# Reading a nanobody interface on a Spo0A domain

The starting design is a nanobody that lies across the helices of its target, the sporulation initiation factor Spo0A C-terminal domain-containing protein from Ruminococcus sp.

Target: MKNIIKEAAKQNNVSVKEVHREIGAAIDEGMKCTDPYAIEFWKQFGGKKPTVEQFLKALSACVSSEISKA

Starting design: QVQLVESGGGLVQAGGSLRLSCAASGSILIINNAGWYRQAPGKERELVAAINLEGTTAYADSVKGRFTISRDNAKNTVYLQMNSLKPEDTAVYYCNFRTLSRVGGRVVPQDYWGKGTPVTVSS

Folding the sequences together gives this model.
Amino acid sequence: MKNIIKEAAKQNNVSVKEVHREIGAAIDEGMKCTDPYAIEFWKQFGGKKPTVEQFLKALSACVSSEISKA
Amino acid sequence: QVQLVESGGGLVQAGGSLRLSCAASGSILIINNAGWYRQAPGKERELVAAINLEGTTAYADSVKGRFTISRDNAKNTVYLQMNSLKPEDTAVYYCNFRTLSRVGGRVVPQDYWGKGTPVTVSS
């Protein structure tokens, strides 16, 4: 995760801190969503805001699980 | 505005090889997951191969051992190396990126699809 965030920061000409802030803001907005699919996704964090690293891992894990079933 | 461009398709004889590429144009912060899907005439689109953010890969049973997916994050590009091709592999191949991208000044999840690249494997 650290190398992924550093690479994203470099490619976008922003600091690592700014990438963390931007994704953290995206998490905040996503957690306000009332869509049933979004609510199910956020349940895995027990009602707490995940870290940026936890969020990215969760997104990757969902797709990996579906891919493994193929 | 992001566009995915597939290339590397075409006509090949059975037993041959092709290398597909899928490159993103436009601003992407992170590619969380990428995959290749295919659709043969009269059939539903099916997942062929996928790769996640950590580099973990998965393949449909029908292509295991013959196809290899890889990614180059610096170029926002994903590849599918297709070896030992069979006529059954004939299809239009589509790439898919699931991303975090800047849209209207905010980072949001996005799901992008390519237009498709046809692959024909003759006997």

Numbering runs sequentially along each chain, without an antibody scheme. The binder's CDR1 loop rests on a largely nonpolar patch that includes target Ile4, Ala8, Val19, Ile23 and Leu56. CDR2 lies near target Met1, Ser60 and Ile67, while CDR3 reaches target Glu22 and Ala26.

All structures and binding effects here come from prediction, not measurement. Substitutions are always in the binder, and each design is compared with the baseline, the best design so far.

## Leucine 29 to valine

Leu29 sits against target Ala8, Asn12, Val19 and Ile23. What does this substitution do to the strength of the complex?

It is predicted to weaken it greatly. No reliable binding arrangement emerges, perhaps because the shorter valine cannot span the patch.

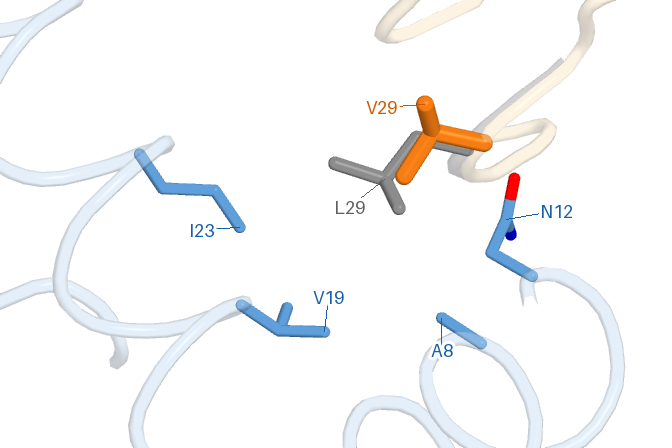
Valine 29 overlaid on the baseline pose near target Ala8, Asn12, Val19 and Ile23, with the old side chain gray, the new orange and target residues blue. These views use one predicted model apiece and draw its polar contacts as dashes; the discussion ignores those that don't recur across predictions.

## Asparagine 32 to leucine, glycine 55 to aspartate, arginine 98 to lysine

Asn32 touches target Leu59, while Gly55 and Arg98 have no lasting contacts. What's the binding outcome?

A predicted improvement, making this the baseline. Leu32 keeps the contact and adds a backbone hydrogen bond to target Ser60, Lys98 lies against target Val63 and Ile67, and Asp55 stays free. Added nonpolar contact may outweigh several lost interactions, though no single substitution can be credited.

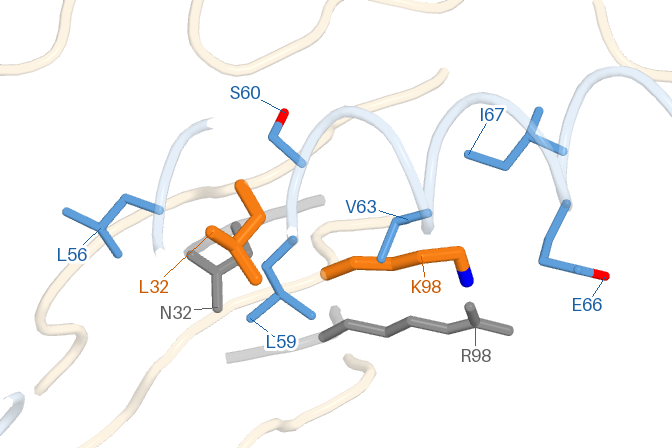
Leucine 32 and lysine 98 with target Leu59, Ser60, Val63 and Ile67.

## Leucine 29 to asparagine, leucine 100 to arginine, arginine 102 to tryptophan

Leu29 covers target Ala8, Val19 and Ile23, Leu100 meets target Leu59, and Arg102 forms a salt bridge with target Glu22. How would you describe the impact on binding?

Most likely very negative, with no dependable pose predicted. Putting polar groups on nonpolar surfaces and removing a charge pair could both contribute.

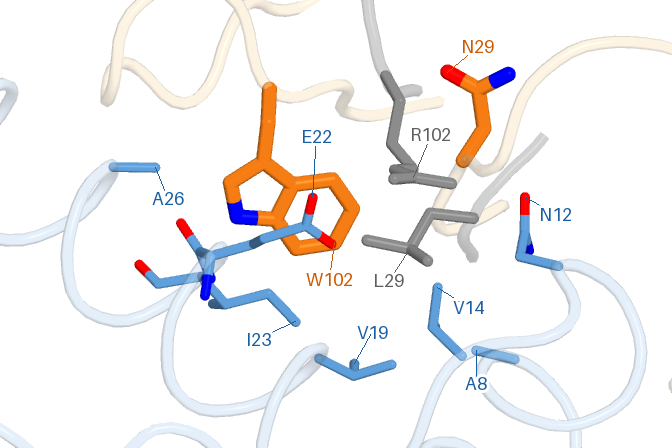
Asparagine 29 and tryptophan 102 overlaid on the baseline pose near target Val19, Glu22 and Ile23.

## Arginine 102 to asparagine, arginine 106 to lysine, valine 107 to threonine

Arg102 and Arg106 pair with target Glu22 and Glu29 respectively, and Val107 touches target Glu22 and Ala26. How would this version's affinity compare?

Predicted affinity is lower. Both salt bridges vanish, and Thr107 retains only target Ala26. Losing hold of target Glu22 is a plausible cause.

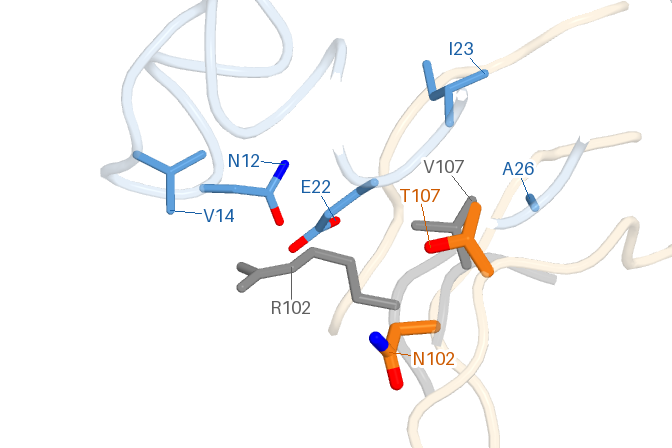
Asparagine 102 and threonine 107 with target Glu22 and Ala26.

## Leucine 29 to lysine, isoleucine 30 to leucine, arginine 102 to asparagine

Leu29 occupies the nonpolar patch, Ile30 contacts target Ile4 and Leu56, and Arg102 pairs with target Glu22. What happens to the strength of the complex?

It is predicted to fall sharply, and the binder's placement becomes uncertain. Burying lysine's charge may compound the loss of the salt bridge.

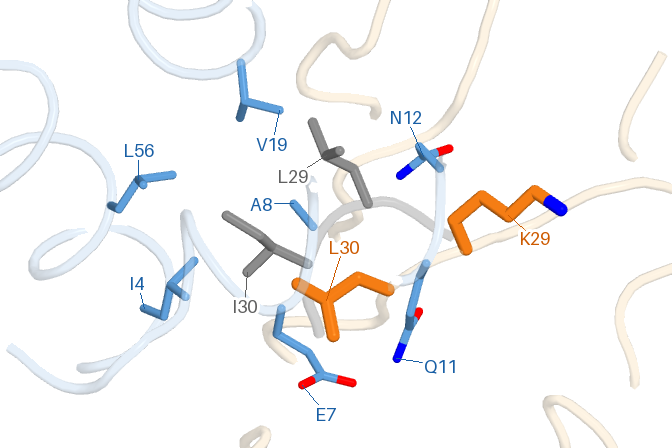
Lysine 29 and leucine 30 with target Ile4, Ala8, Val19 and Leu56.

## Serine 27 to tyrosine, leucine 29 to serine, asparagine 33 to tyrosine

Ser27 hydrogen-bonds to target Asn12, and Leu29 covers the patch. Asn33 bonds to target Ser60 and Ser64 and touches Val63. What's the binding outcome?

A large predicted reduction, without a trustworthy pose. Serine probably leaves the patch underfilled, and the tyrosines may crowd their neighbors.

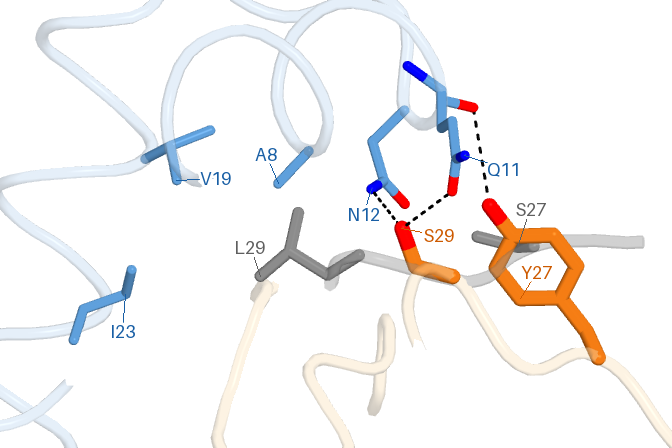
Tyrosine 27 and serine 29 with target Ala8, Asn12, Val19 and Ile23.

## Leucine 29 to tyrosine, isoleucine 30 to leucine, leucine 32 to tyrosine

These residues contact target Ala8, Val19 and Ile23; Ile4 and Leu56; and Leu59 and Ser60, respectively. How would you describe the impact on binding?

Negligible, by prediction, so the baseline stays. Tyr29 keeps target Val19 and Ile23 and hydrogen-bonds to Asn12 and Glu22. Leu30 meets target Ala8 and Leu56, while Tyr32 keeps only Leu59. Preserved nonpolar coverage and new bonds may balance the losses.

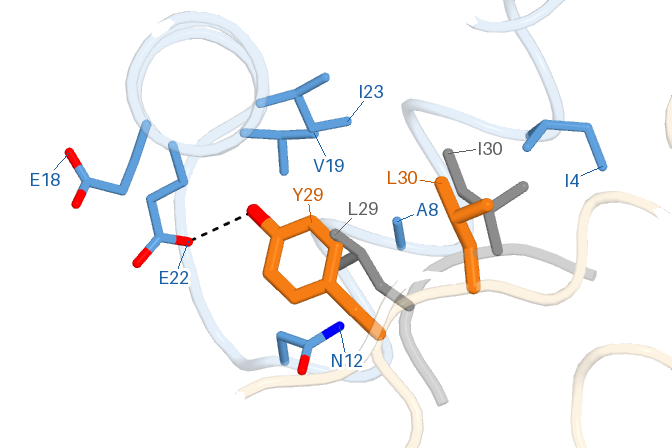
Tyrosine 29 and leucine 30 with target Ala8, Asn12, Val19, Glu22 and Ile23.

## Isoleucine 30 to valine, asparagine 33 to threonine, leucine 100 to glutamine

Ile30 touches target Ile4 and Leu56, Asn33 bonds to target Ser60 and Ser64, and Leu100 meets target Leu59. How would this version's affinity compare?

Predicted affinity is far lower, and no convincing complex forms. Two shorter side chains and a more polar one may loosen several contacts at once.

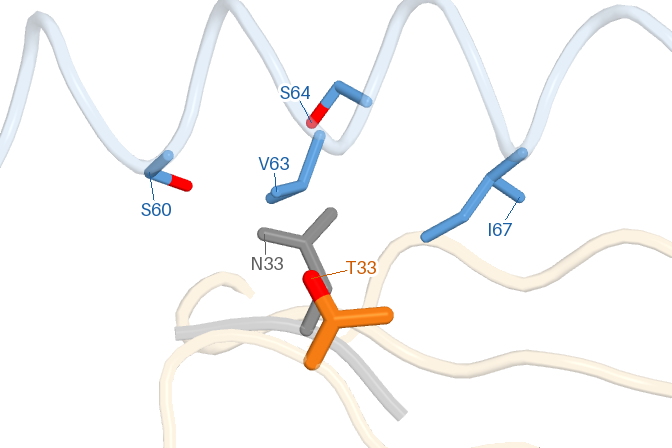
Threonine 33 with target Ser60, Val63, Ser64 and Ile67.

## Isoleucine 30 to tyrosine, lysine 98 to leucine, arginine 106 to glutamine

Ile30 rests on target Ile4 and Leu56, Lys98 on target Val63 and Ile67, and Arg106 pairs with target Glu29. What does this set do to the complex?

It is predicted to weaken it severely, leaving the pose unresolved. Tyrosine may be too bulky here, but the three effects cannot be separated.

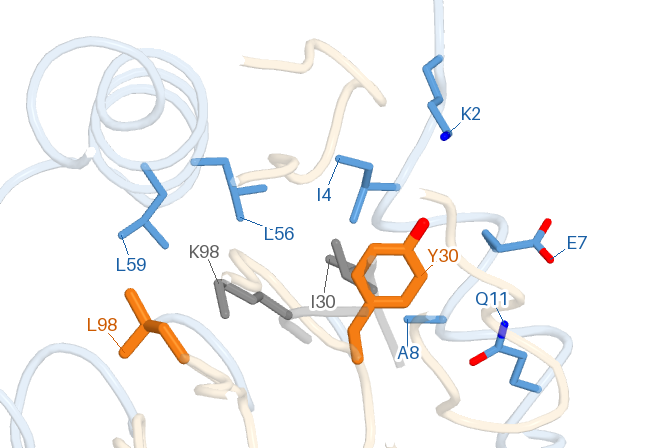
Tyrosine 30 and leucine 98 with target Ile4, Ala8, Leu56 and Leu59.

## Leucine 29 to phenylalanine, leucine 32 to proline, asparagine 33 to alanine

Leu29 covers the patch, while Leu32 and Asn33 both bond to target Ser60. What's the binding outcome?

A steep predicted reduction, with no reliable placement. Since tyrosine was tolerated at binder position 29, ring size alone seems an unlikely cause. Proline may distort the loop, and alanine has no side-chain hydrogen bonds to offer.

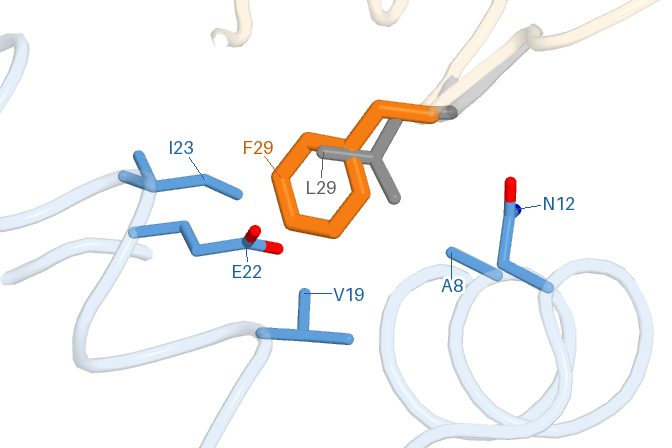
Phenylalanine 29 overlaid on the baseline pose near target Ala8, Val19 and Ile23.

## Leucine 32 to valine, leucine 53 to glutamine, glutamate 54 to serine

Leu32 contacts target Leu59 and Ser60, Leu53 contacts target Ile4, Leu56 and Ser60, and Glu54 touches target Lys57. How would you describe the impact on binding?

Strongly negative, by prediction. Val32 loses the backbone bond, Gln53 trades packing on target Leu56 and Ser60 for hydrogen bonds, and Ser54 only grazes target Met1. The new bonds apparently cannot replace what is lost.

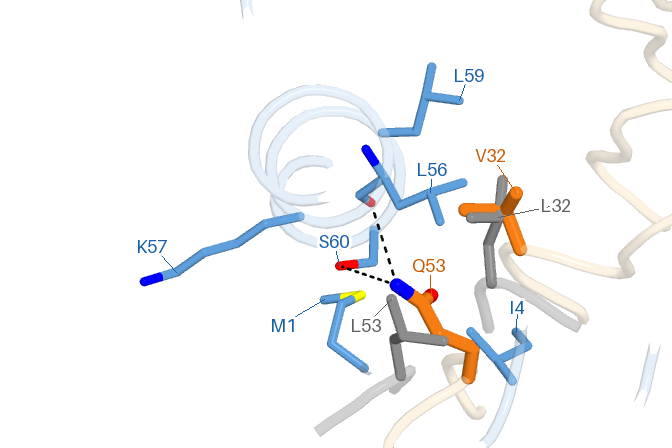
Valine 32 and glutamine 53 with target Ile4, Leu56, Leu59 and Ser60.

## Arginine 106 to lysine

Arg106 forms a salt bridge with target Glu29. How would affinity compare after this substitution alone?

Predicted affinity is roughly unchanged, and the baseline stays. Lys106 makes no lasting contact, so the bridge seems dispensable. This points to binder positions 102 and 107 as the source of the earlier loss involving all three.

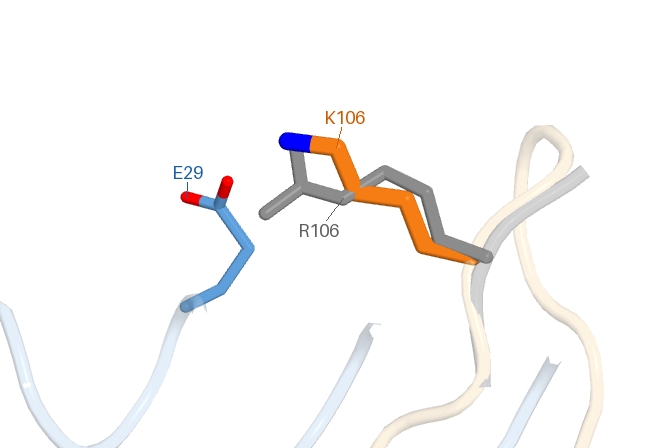
Lysine 106 with target Glu29.

## Valine 107 to tryptophan

Val107 sits against target Glu22 and Ala26. What does this substitution do to the strength of the complex?

It is predicted to weaken it. Trp107 bonds to target Glu22 and reaches Ile23, but binder Leu29 loses target Ala8 and Val19. The large ring probably displaces a more useful contact.

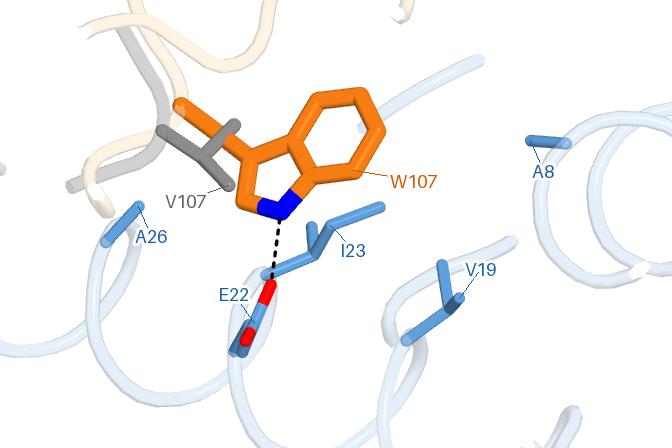
Tryptophan 107 with target Val19, Glu22, Ile23 and Ala26.

## Leucine 32 to arginine, asparagine 52 to valine, arginine 102 to lysine

Leu32 contacts target Leu59 and Ser60, Asn52 brushes target Ser60 and Ser64, and Arg102 pairs with target Glu22. What's the binding outcome?

A predicted reduction. Lys102 preserves the salt bridge, Val52 meets target Ser60, and Arg32 bonds to target Leu59's backbone. Binder positions 32 and 53 both lose backbone bonds to target Ser60, which may explain the decline.

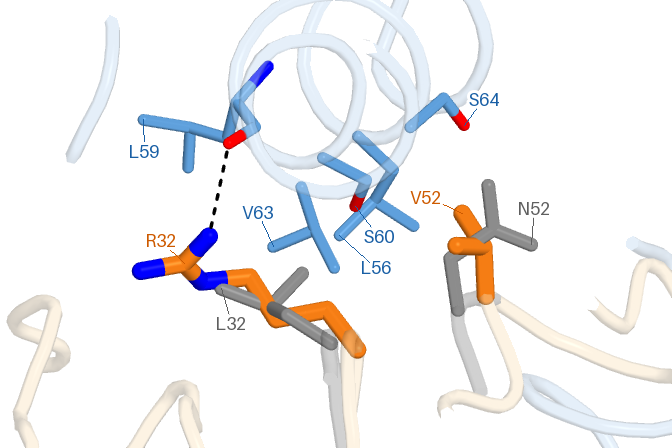
Arginine 32 and valine 52 with target Leu59, Ser60 and Ser64.

## Isoleucine 28 to arginine

Ile28 bonds through its backbone to target Asn12. How would you describe the impact on binding?

Most likely very negative, according to the prediction. Arg28 bonds to target Gln11's backbone instead, the binder shifts, and its Leu29 loses target Ala8 and Val19. The new bond seems to come at the expense of the loop's seating.

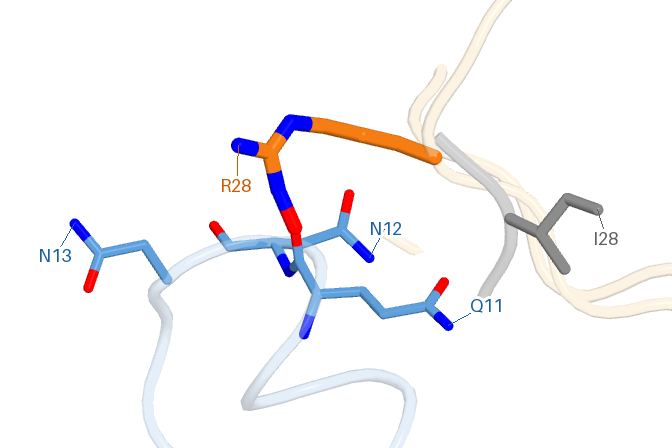
Arginine 28 with target Gln11, Asn12 and Asn13.

## Alanine 34 to methionine

Ala34 has no lasting target contact. How would this version's affinity compare?

Predicted affinity is higher, and this becomes the baseline. Met34 also stays off the target, so contacts do not explain the gain. It may support CDR1 from within the nanobody.

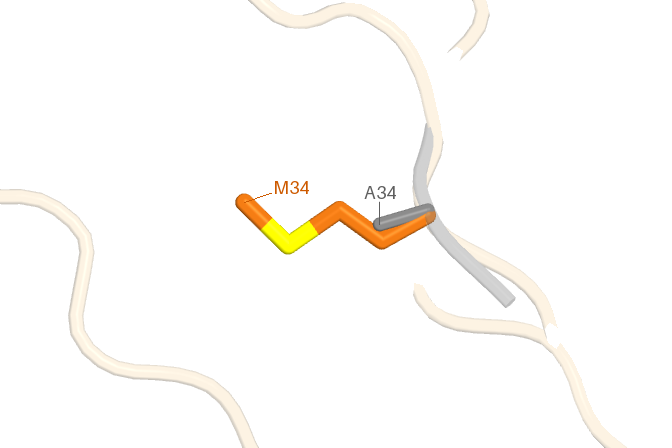
Methionine 34, with no target residue close enough to draw.

## Isoleucine 28 to valine, leucine 32 to glutamate, lysine 98 to glycine

Ile28 bonds to target Asn12, Leu32 contacts target Leu59 and Ser60, and Lys98 covers target Val63 and Ile67. What happens to the strength of the complex?

It is predicted to drop greatly. Val28 keeps its bond, but Glu32 retains only target Leu59 and Gly98 touches nothing. Charge beside a nonpolar residue and lost packing probably both hurt.

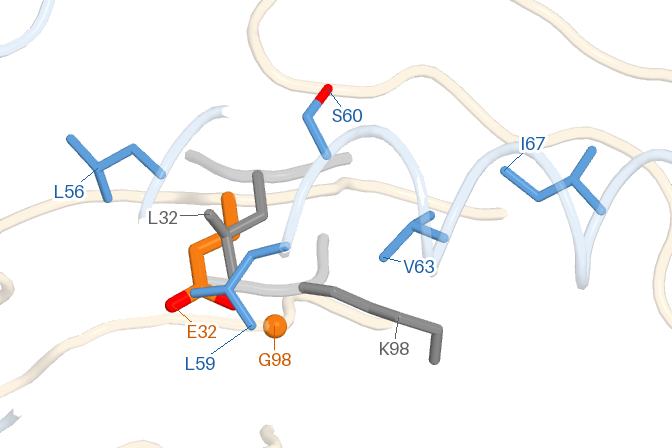
Glutamate 32 and glycine 98 with target Leu59, Ser60, Val63 and Ile67.

## Leucine 32 to valine

Leu32 rests on target Leu59 and bonds through its backbone to Ser60. What's the binding outcome of this substitution alone?

A predicted reduction. Val32 keeps the packing but loses the bond, and binder Leu29 slips off target Ala8. Branching close to the backbone may reposition the loop.

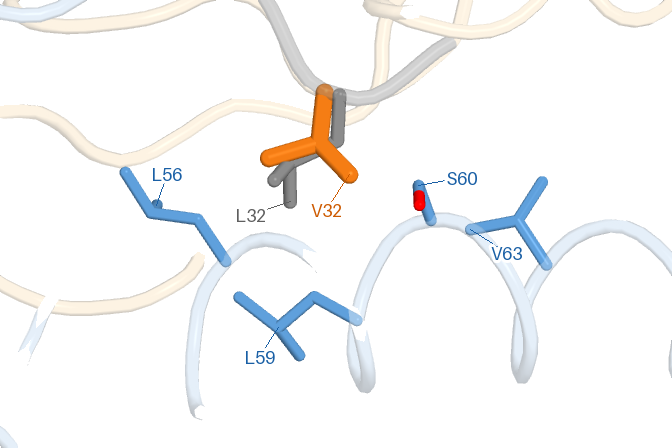
Valine 32 with target Leu56, Leu59, Ser60 and Val63.

## Serine 27 to alanine, arginine 106 to lysine, proline 109 to alanine

Ser27 bonds to target Asn12, Arg106 pairs with target Glu29, and Pro109 has no lasting contact. How would you describe the impact on binding?

Positive, by prediction, so all three are kept. Ala27 only brushes target Asn12, Lys106 and Ala109 stay free, and binder Leu32 gains packing on target Ser60. With two polar interactions lost, the contacts do not readily explain the gain.

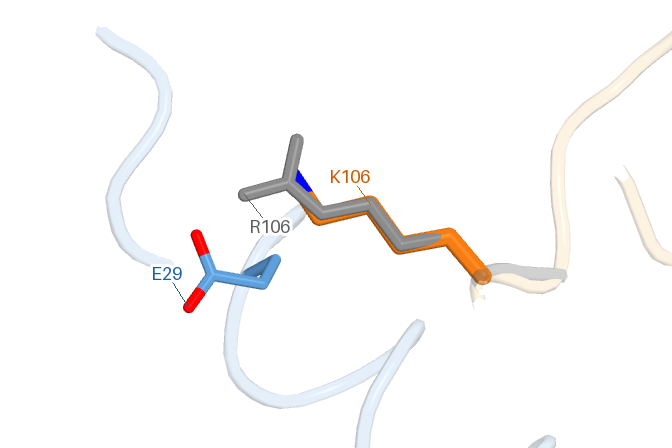
Lysine 106 with target Glu29.

## What this target wants from a binder

The best design carries Ala27, Leu32, Met34, Asp55, Lys98, Lys106 and Ala109. Its modelled interface is confident, and its predicted binding is far better than the start's.

Final design: QVQLVESGGGLVQAGGSLRLSCAASGAILIILNMGWYRQAPGKERELVAAINLEDTTAYADSVKGRFTISRDNAKNTVYLQMNSLKPEDTAVYYCNFKTLSRVGGKVVAQDYWGKGTPVTVSS

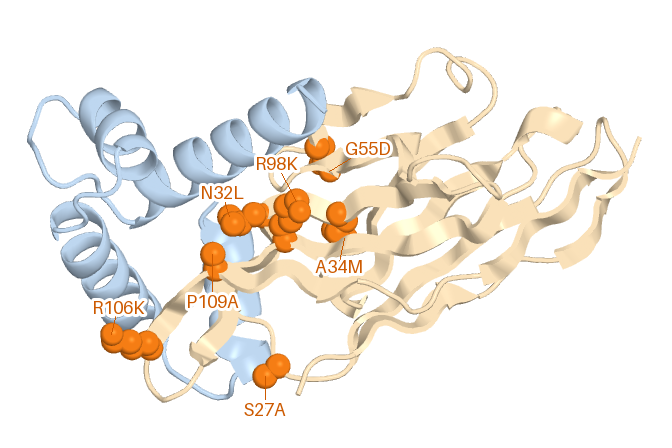
The final complex, target pale blue and binder pale orange, with side chains that differ from the start as orange spheres.

The predictions favor nonpolar side chains of the right size in CDR1. Binder Leu29 covers target Ala8, Val19 and Ile23, with tyrosine tolerated in one combination. Binder Ile30 meets target Leu56, and binder Leu32 meets target Leu59 and Ser60. Backbone bonds from binder position 28 to target Asn12, and from 32 and 53 to target Ser60, appear worth preserving.

Around this core, they favor binder Leu53 on target Ile4 and Leu56, binder Asn33 and Lys98 on target Val63 and Ile67, and binder Leu100 on target Leu59. Binder Arg102 and compact Val107 suit target Glu22. Most of these preferences rest on combined substitutions and are less certain. Binder Met34 helps without touching the target, while the bridge to target Glu29 looks optional.

The predictions argue against valine at binder positions 29 or 32, arginine at 28, tryptophan at 107 and, more tentatively, small polar or charged side chains on the nonpolar patches.